Side-chain swaps in an antibody Fv against HybG

The starting design is an antibody Fv modelled against the hydrogenase maturation factor HybG from Pseudomonadota.

Target sequence: MCIGIPGKVTAVGRDSLQLATADVGGIAVKINISLIDEDDPQALIGQWVLIHVGFAMSLIDEEAALETLAALENMRTVGSAGAEY

Starting design: VH: EVQLLESGGGLVQPGGSLRLSCAASGFTFDFDFASWVRQAPGKGLEWVSSIIWDGSHTYYADSVKGRFTISRDNSKNTLYLQMNSLRAEDTAVYYCARVYIGESPKYSGLIVWGQGTTVTVSS VL: QAVLTQPASLSASPGASASLTCTLRSGLRVRNEYIYWYQQKPGSPPQYLLRYRSDSSKQQGSGVPSRFSGSKDASANAGILLISGLQSEDEADYYCMILHFFQFVFGGGTKLTVL

Co-folded model of the target and the binder:
């Protein structure tokens, strides 16, 4: 099963609808938004997306995004200690 | 005008192999992903496999993992499905599809379908 | 649990409206999904009708009559295909689909009968 990484859109391209910047755990990441159909790409700013292979795959609400980030943080902490997951 | 043409279907015995091809004409894509979708007689549509634009990621339905291999040759604008260890339940019409990923979200997610090619797995 | 659930059949009279539902399993939220709809008549491949995420994010297939439209019922976690002014030619199988991580996820289809 594919797992998307949540990111919050912080900027969209000046001259292009297909490139944006998302905040992923405090790191700015360039993403392609061609799969998200928005008439006004500025409306994406502040919204959460699932990121896979450099693409925004879907919009998610903030609660789902934060739950996913918390789960990924737990996997990282557990993985550092050699736990099963 | 964009057209997809599948070929390589036929009658094969269980345990046999077939290689399906899907040639595209008129395509120029920055990015796309391509898929095989099948429909068994009297049944619904079932996604089989997908491959992204550069072939770096491939995806398979659980029912075909380990038996089917999707690939693409971008120089020939052609999608392939290598089907090994075929079973009776693989009998279906196999459609190829390409999902356009353009520079604009308005045009992304458009899907072009082929006409289908029939695979029959029978003794 | 199936990812997308559609009723197996639906009947409606000519001139009436039909609402075809496509319910997402728990863990997916219809509010976040682009729902694709296809019509399939016997012996033919599926034909694209439309896709719908919201009133501002939707697309009608080329040549598809405006009496076909998409919507959502958030409380039911479902996409809806509305067919108004039903004609006998609308009798067909209807599939919903979402694109999920470059994968096509289909519903089981609804057979619409126009009586």
């Amino acid at each position: 099963m594919c797992i998307g990484i949540p990111g919050k859109v912080t900027a969209v391209g000046r001259d292009s609808l297909q490139l944006a910047t998302a905040d992923v755990g405090g790191i700015a990441v360039k993403i392609n938004i061609s799969l998200i159909d928005e008439d006004d790409p500025q409306a994406l700013i502040g919204q959460w997306v699932l990121i896979h292979v450099g693409f925004a795959m879907s919009l998610i609400d903030e609660e789902a995004a934060l739950e996913t980030l918390a789960a990924l943080e737990n996997m990282r902490t557990v993985g550092s200690a050699g736990a099963e997951y | 005008e964009v057209q997809l043409l599948e070929s390589g279907g036929g009658l094969v015995q269980p345990g046999g192999s077939l290689r399906l091809s899907c040639a595209a004409s008129g395509f120029t894509f920055d990015f796309d992903f391509a898929s095989w979708v099948r429909q068994a007689p009297g049944k619904g549509l079932e996604w089989v496999s997908s491959i992204i634009w550069d072939g770096s990621h491939t995806y398979y339905a659980d029912s075909v993992k380990g038996r089917f291999t999707i690939s693409r040759d971008n120089s020939k604008n052609t999608l392939y499905l290598q089907m090994n260890s075929l079973r009776a339940e693989d009998t279906a019409v196999y459609y190829c599809a390409r999902v356009y990923i353009g520079e604009s979200p308005k045009y992304s997610g458009l899907i072009v379908w082929g006409q289908g090619t029939t695979v029959t797995v029978s003794s | 649990q199936a990812v997308l659930t559609q009723p197996a059949s639906l009947s409606a009279s000519p001139g009436a409206s039909a609402s075809l539902t496509c319910t997402l399993r728990s863990g997916l939220r219809v509010r976040n999904e682009y729902i694709y709809w296809y019509q399939q008549k016997p012996g033919s491949p599926p034909q694209y009708l439309l896709r719908y995420r919201s009133d501002s994010s939707k697309q009608q297939g080329s040549g598809v009559p405006s009496r076909f439209s998409g919507s959502k019922d958030a409380s039911a976690n479902a996409g809806i295909l509305l067919i108004s002014g039903l004609q006998s030619e609308d009798e067909a199988d209807y599939y919903c689909m979402i694109l999920h991580f470059f994968q096509f996820v289909f519903g089981g289809g609804t057979k619409l009968t126009v009586l």

Binder residues carry H: for the heavy chain or L: for the light chain, target residues have no prefix, and numbering is sequential along each chain. All structures and outcomes come from computational prediction, and none is measured.

In CDR-L3, L:Phe101 lies against the target's Cys2, Ile3, Gly4, His52 and Met57, while L:Phe102 meets Leu35, His52, Val53 and Met57. The heavy chain covers Val53 with H:His57, and Phe55 with H:Trp53 and H:Ile101. Three light-chain arginines, L:Arg29, L:Arg51 and L:Arg53, form salt bridges to Asp61, Asp37 and Glu38 respectively. Each design is made from the best one so far, called the baseline, and compared with it.

1. Q: What does H:H57I + L:F102R do?

A: Predicted affinity is far lower. The variant cannot be placed reliably, so its contacts are unknown. Arginine puts a charge where L:Phe102 meets mostly nonpolar side chains, a likely cost, although replacing H:His57 beside Val53 may also contribute.

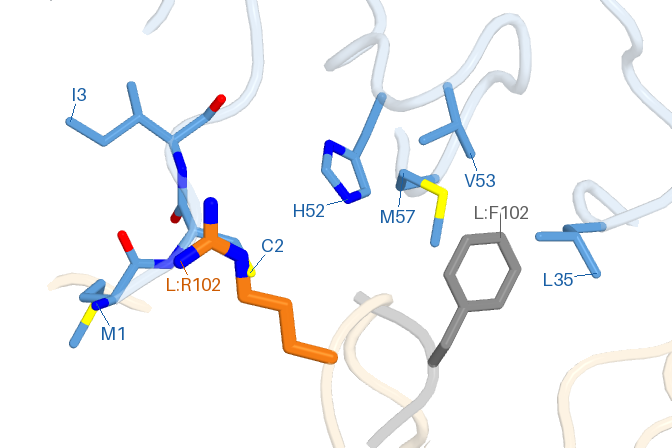
L:F102R overlaid on the baseline pose near Leu35, His52, Val53 and Met57, with the old side chain gray, the new one orange and target residues blue. In every panel, a dashed line is a polar contact in that particular model; the text counts only contacts that most of the models share.

2. Q: How does L:R53G fare?

A: It is a poorer predicted binder. In the baseline, L:Arg53 pairs with Glu38 and rests against Leu59. The new pose is uncertain, but glycine has no side chain for either job and may also loosen CDR-L2.

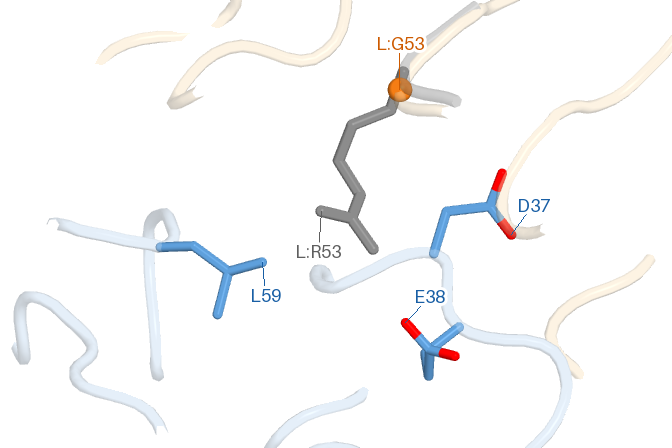
L:R53G beside the target's Asp37, Glu38 and Leu59.

3. Q: What follows from H:P105D + H:K106D + L:R53H?

A: Predicted affinity is much lower, and no dependable pose emerges. H:Pro105 originally sits against Asp37, with H:Lys106 just in reach of it. Adding two carboxylates and removing two positive charges near the acidic Asp37 to Asp39 loop plausibly causes repulsion.

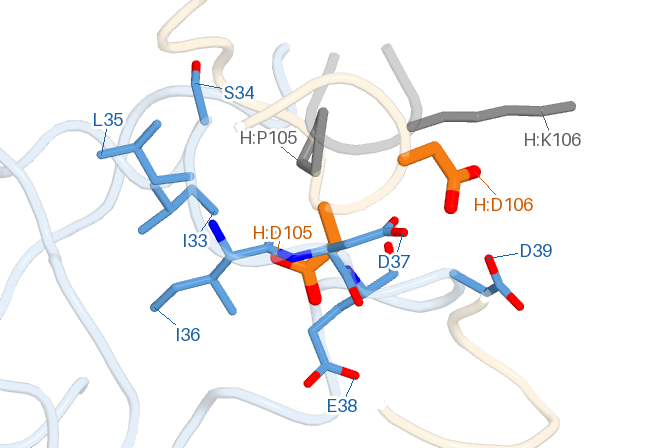
H:P105D + H:K106D overlaid on the baseline pose, along target residues Ile33 to Asp39.

4. Q: What happens with L:F102L?

A: This design is a poorer predicted binder. Leucine stays hydrophobic but is smaller and lacks the flat ring, so it may fill the space among Leu35, His52, Val53 and Met57 less well. Its placement is too uncertain to confirm this.

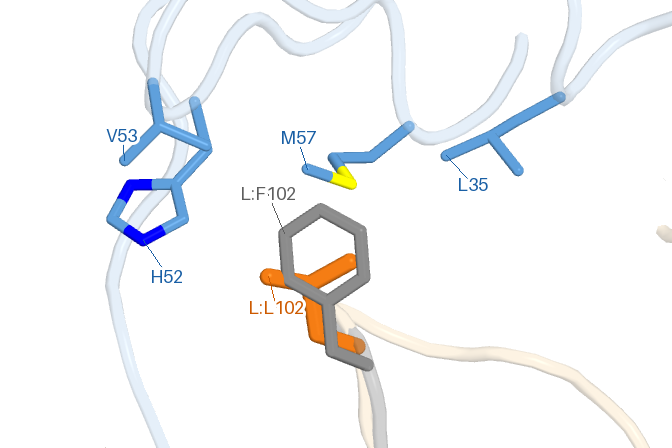
L:F102L among the target's Leu35, His52, Val53 and Met57.

5. Q: And L:F102Y at the same position?

A: Predicted affinity is far lower, with the binding geometry unresolved. Tyrosine keeps the ring and adds a hydroxyl. The patch around Val53 and Met57 may offer that group neither room nor a hydrogen-bond partner.

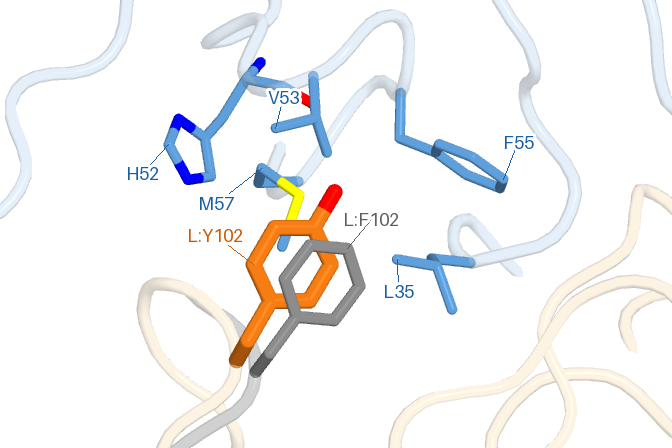
L:F102Y overlaid on the baseline pose, with Leu35, His52, Val53, Phe55 and Met57.

6. Q: Where does L:R53I + L:S57G + L:F101L land?

A: It is a much poorer predicted binder. The swaps remove the charge that pairs with Glu38, the hydroxyl that bonds to the Asp37 backbone, and the ring lying on the target's N-terminal segment. No trustworthy pose results, and the loss cannot be assigned to one swap.

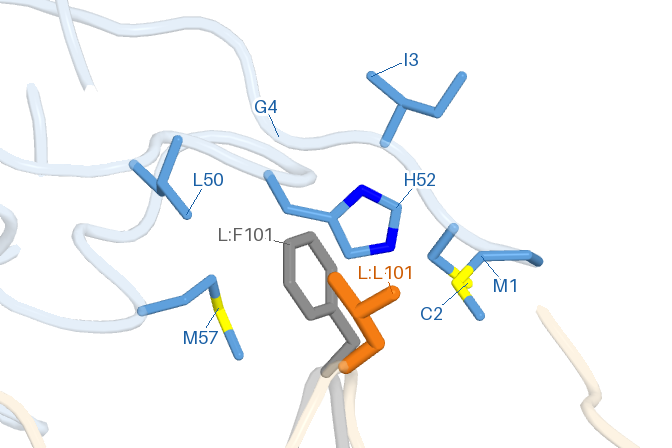
L:F101L overlaid on the baseline pose, near Cys2, Ile3, Gly4, His52 and Met57.

7. Q: What comes of H:F31P + L:F102L?

A: Predicted affinity is lower. H:Phe31 has no consistent target contact in the baseline, and the variant's contacts cannot be established. The outcome resembles that of L:F102L alone, so losing that light-chain ring may be explanation enough.

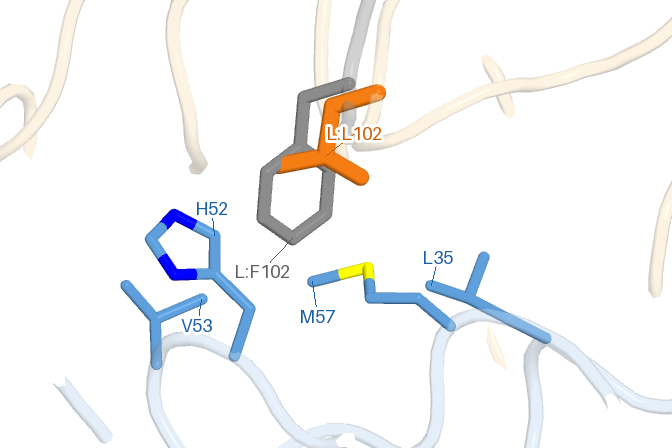
L:F102L with target residues Leu35, His52, Val53 and Met57.

8. Q: How does H:I52L + L:N32G compare?

A: Predicted affinity is higher, and this design becomes the baseline. H:Leu52 grazes Val53, where isoleucine had no lasting contact. L:Asn32 lay against Leu59 and Ile60, whereas glycine skims Leu35 to Glu38 and Leu59.

The pose shifts: L:Arg31 gains a hydrogen bond to Gln47, and L:Phe101 reaches Leu50. In exchange, H:Gly102 loses its backbone bond to Ser34, L:Tyr34 its contact with Asp37, and L:Arg53 its salt bridge to Glu38. Removing the asparagine side chain may let CDR-L1 settle differently, though neither swap is tested alone.

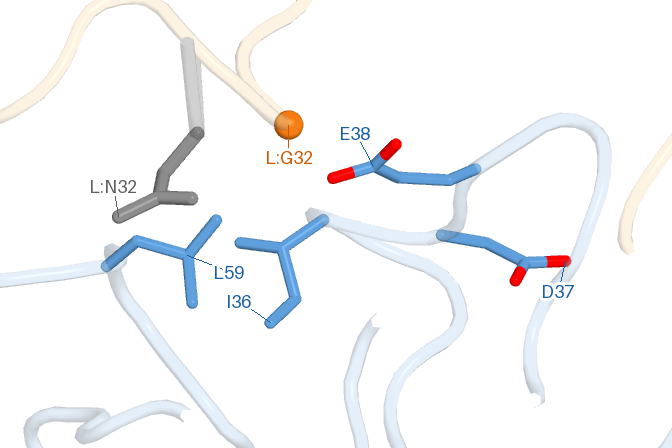
L:N32G near Ile36, Asp37, Glu38 and Leu59, with the earlier binder overlaid on the variant's pose.

9. Q: What is the effect of H:Y59Q + L:S54H?

A: The result is a poorer predicted binder. H:Tyr59 rests on Cys2 and hydrogen-bonds to His52, while glutamine hardly reaches either. L:His54 keeps serine's bond to Asp39 and adds packing on Glu38 and Asp39, and new hydrogen bonds to Ser58 and Asp61 appear elsewhere. The lost tyrosine contacts may outweigh these gains.

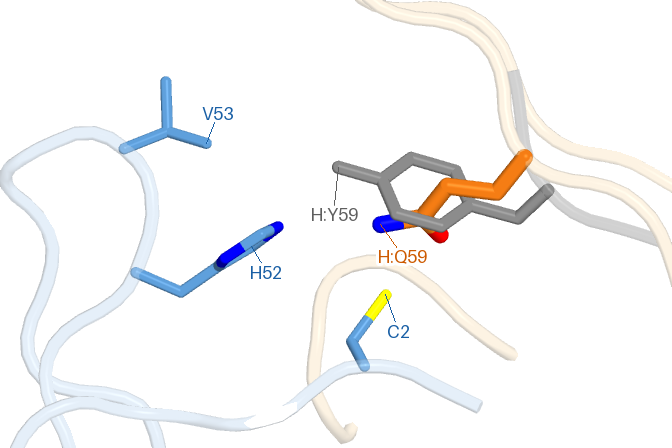
H:Y59Q beside the target's Cys2, His52 and Val53.

10. Q: What does L:R31N do by itself?

A: Predicted affinity is about the same, and the baseline keeps arginine. L:Arg31 forms a salt bridge to Glu38, bonds to Gln47 and the Ala43 backbone, and lies against Leu59. Asparagine holds none of these, so the contacts do not explain the outcome.

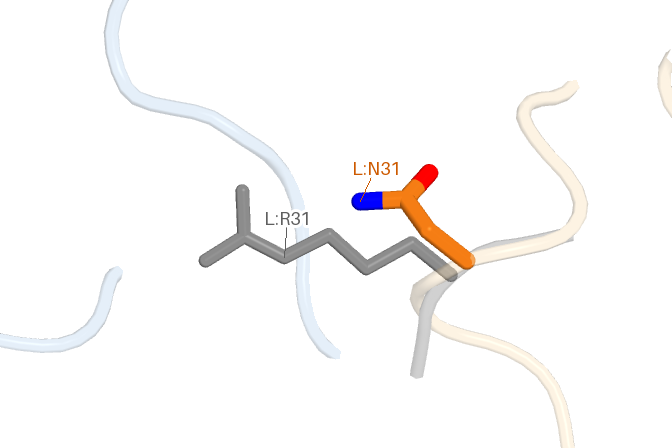
L:R31N with the earlier binder overlaid on the variant's pose, and no target residue near enough to draw.

11. Q: How does H:L52I + H:H57A + L:G32A turn out?

A: It is a far poorer predicted binder, without a reliable pose. Both heavy-chain swaps alter residues facing Val53, and alanine at L:32 adds a methyl group close to the Asp37 loop. Thinner cover on Val53, crowding at the loop, or both could be responsible.

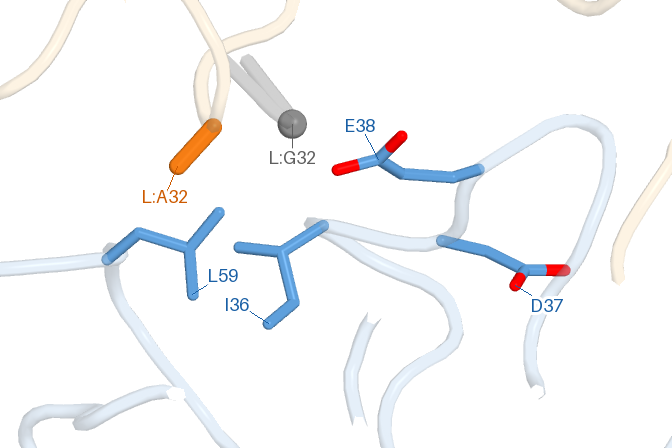
L:G32A overlaid on the baseline pose, with Ile36, Asp37, Glu38 and Leu59.

12. Q: What about L:G32I + L:R53N?

A: Predicted affinity is lower. L:Asn53 preserves arginine's packing on Asp37 and the bond to its backbone, and L:Phe102 gains contact with Leu35. L:Ile32 leans on Ser58 and Leu59 instead of following the Asp37 loop as glycine does. That suggests bulk at L:32 is the problem, without isolating it.

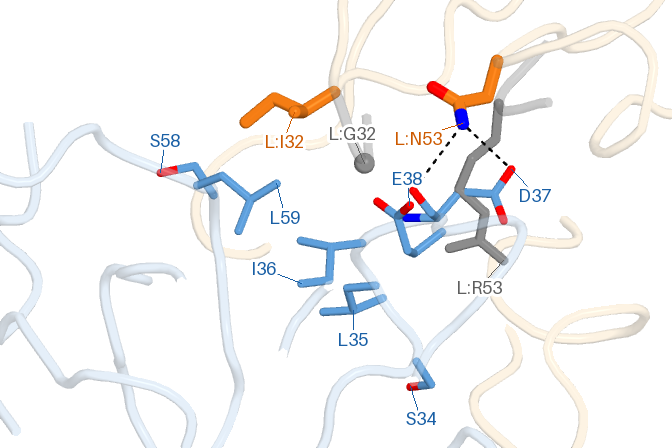
L:G32I + L:R53N with target residues Ser34 to Glu38, Ser58 and Leu59.

13. Q: What results from H:L52V + H:W53K + L:R31I?

A: This is a poorer predicted binder. Valine loses leucine's light touch on Val53, lysine gives up tryptophan's packing on Phe55, and L:Ile31 only brushes Glu38 and Leu59. Since L:R31N sheds the arginine contacts at no evident cost, the heavy-chain losses are the likelier cause.

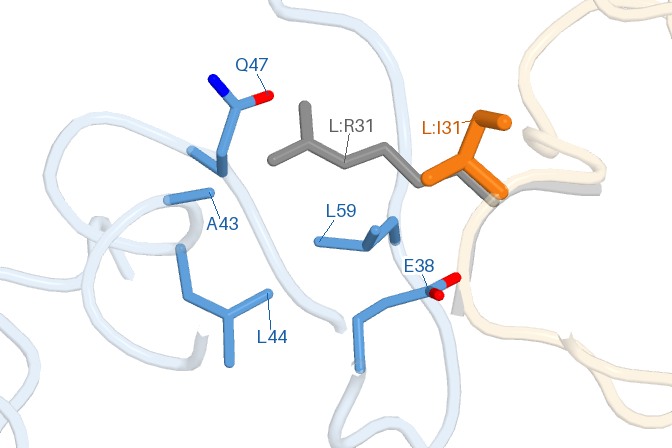
L:R31I near the target's Glu38, Ala43, Gln47 and Leu59.

14. Q: How does H:I101L + H:S108G + L:R53A fare?

A: It is a better predicted binder, and all three swaps carry forward. H:Leu101 reaches Leu35 as well as Phe55, while H:Gly108 eases off Ser34. L:Ala53 still meets Asp37 but loses the bond to its backbone. Asp37 gains other partners: a backbone-to-backbone bond with L:Gly32, packing from L:Tyr34 and a hydrogen bond from L:Ser57. The smaller side chains may let this target loop nestle closer.

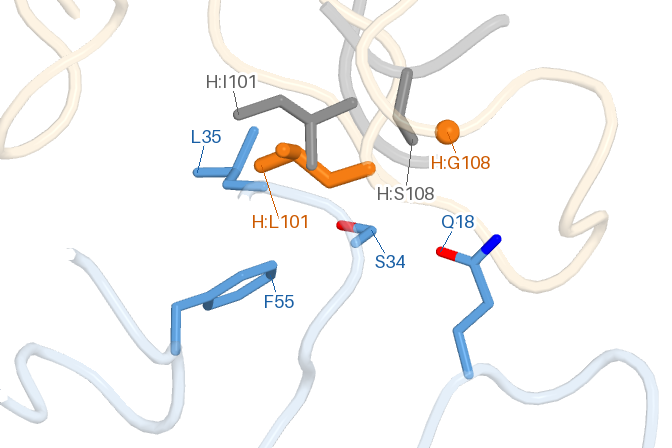
H:I101L + H:S108G with the target's Gln18, Ser34, Leu35 and Phe55.

15. Q: What happens with L:E33H?

A: Predicted affinity is higher, so the swap joins the baseline. Glutamate makes only glancing contact with Met57 and Ser58, whereas histidine sits against Ser58. Elsewhere, H:Glu103 loses contact with Leu17. The benefit may come from the ring's packing, from shedding a negative charge against an acidic target, or from both.

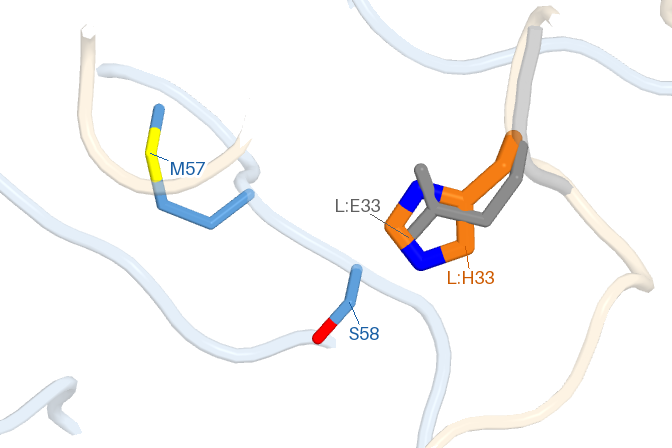
L:E33H beside the target's Met57 and Ser58.

16. Q: Where does L:H33Y + L:H100E + L:F101L stand?

A: It is a much poorer predicted binder. L:Tyr33 keeps the Ser58 contact, and L:Glu100, like histidine, scarcely meets Met57 and Ser58. L:Leu101 retains His52 and Met57 but lets go of Cys2, Ile3 and Gly4. That shorter reach is the clearest suspect, though the added negative charge may matter too.

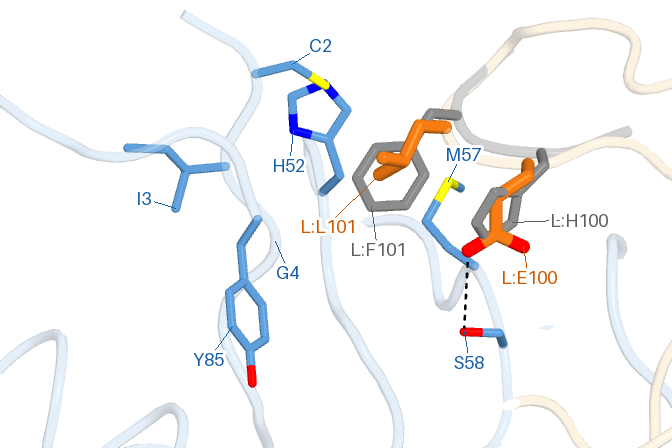
L:H100E + L:F101L near Cys2, Ile3, Gly4, His52, Met57 and Ser58.

17. Q: What does L:A53R, a return to the starting residue, do?

A: Predicted affinity is far lower. Alanine now only grazes Asp37, while arginine presses against it and bonds to the backbones of Ser34 and Asp37. Yet H:Trp53 loses Val53, H:Pro105 loses Ser16, and L:Arg31 loses its salt bridge to Glu38. In this setting, the long side chain seems to gain local contacts by disturbing the wider fit.

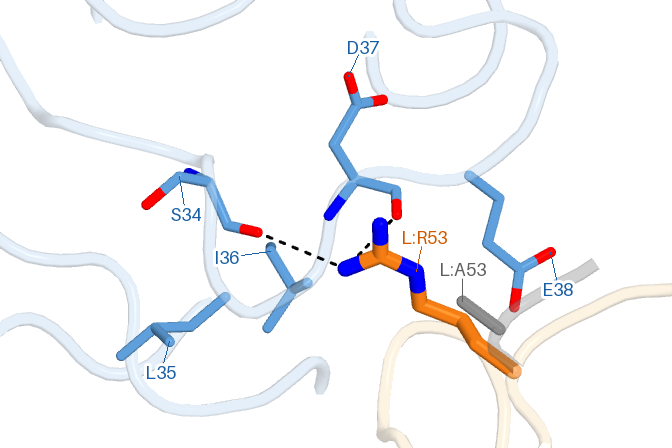
L:A53R along target residues Ser34 to Glu38.

18. Q: What follows from L:R31Y + L:G32P?

A: The design is a far poorer predicted binder, and its placement is uncertain. Tyrosine cannot reproduce the salt bridge to Glu38. Proline restricts the backbone and has no amide hydrogen, so it probably disrupts the close backbone pairing between L:Gly32 and Asp37.

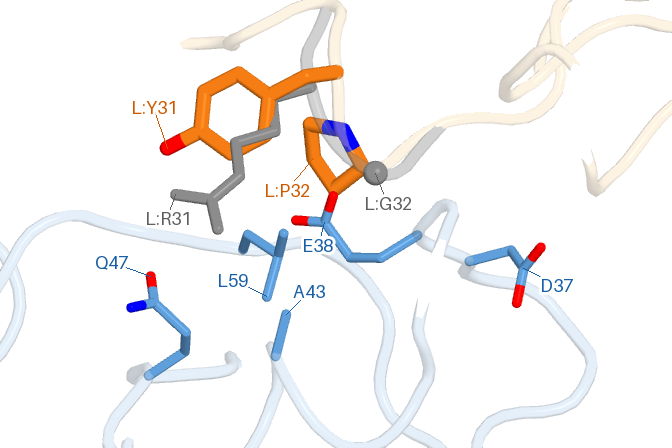
L:R31Y + L:G32P overlaid on the baseline pose, with Asp37, Glu38, Ala43, Gln47 and Leu59.

The best overall is design 15, which carries H:I52L + H:I101L + H:S108G + L:N32G + L:E33H + L:R53A. Its predicted affinity is far higher than the starting design's, and its interface is modelled with moderate confidence.

Final sequence: VH: EVQLLESGGGLVQPGGSLRLSCAASGFTFDFDFASWVRQAPGKGLEWVSSILWDGSHTYYADSVKGRFTISRDNSKNTLYLQMNSLRAEDTAVYYCARVYLGESPKYGGLIVWGQGTTVTVSS VL: QAVLTQPASLSASPGASASLTCTLRSGLRVRGHYIYWYQQKPGSPPQYLLRYASDSSKQQGSGVPSRFSGSKDASANAGILLISGLQSEDEADYYCMILHFFQFVFGGGTKLTVL

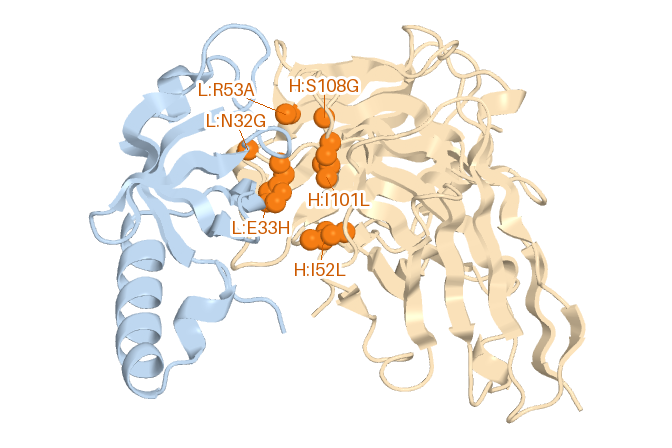
The whole final complex, with the target pale blue, the binder pale orange and side chains that differ from the start as orange spheres.

On the target's nonpolar face, the predictions favor phenylalanine at L:101 and L:102, covering the N-terminal segment, His52, Val53, Phe55 and Met57. The evidence is firmest at L:102, where leucine and tyrosine each lower predicted affinity alone. H:Leu52, H:Trp53, H:His57, H:Tyr59 and H:Leu101 extend this cover with rings and hydrophobic side chains, although they are tested only in combinations.

Along the acidic loop, the predictions favor close approach and hydrogen bonds: glycine at L:32 against the Asp37 backbone, serines in CDR-L2 facing Asp37 and Asp39, and alanine at L:53. That last preference depends on context, since glycine there fares worse than arginine in the starting design. Beside Ser58, histidine is preferred to glutamate at L:33, while L:31 accepts asparagine despite arginine's many contacts.

The predictions argue against polar groups at L:102 and arginine at L:53 in the final setting. Less directly, they also disfavor smaller replacements for the interface aromatics, bulk or proline at L:32, and added negative charge near Asp37 to Asp39.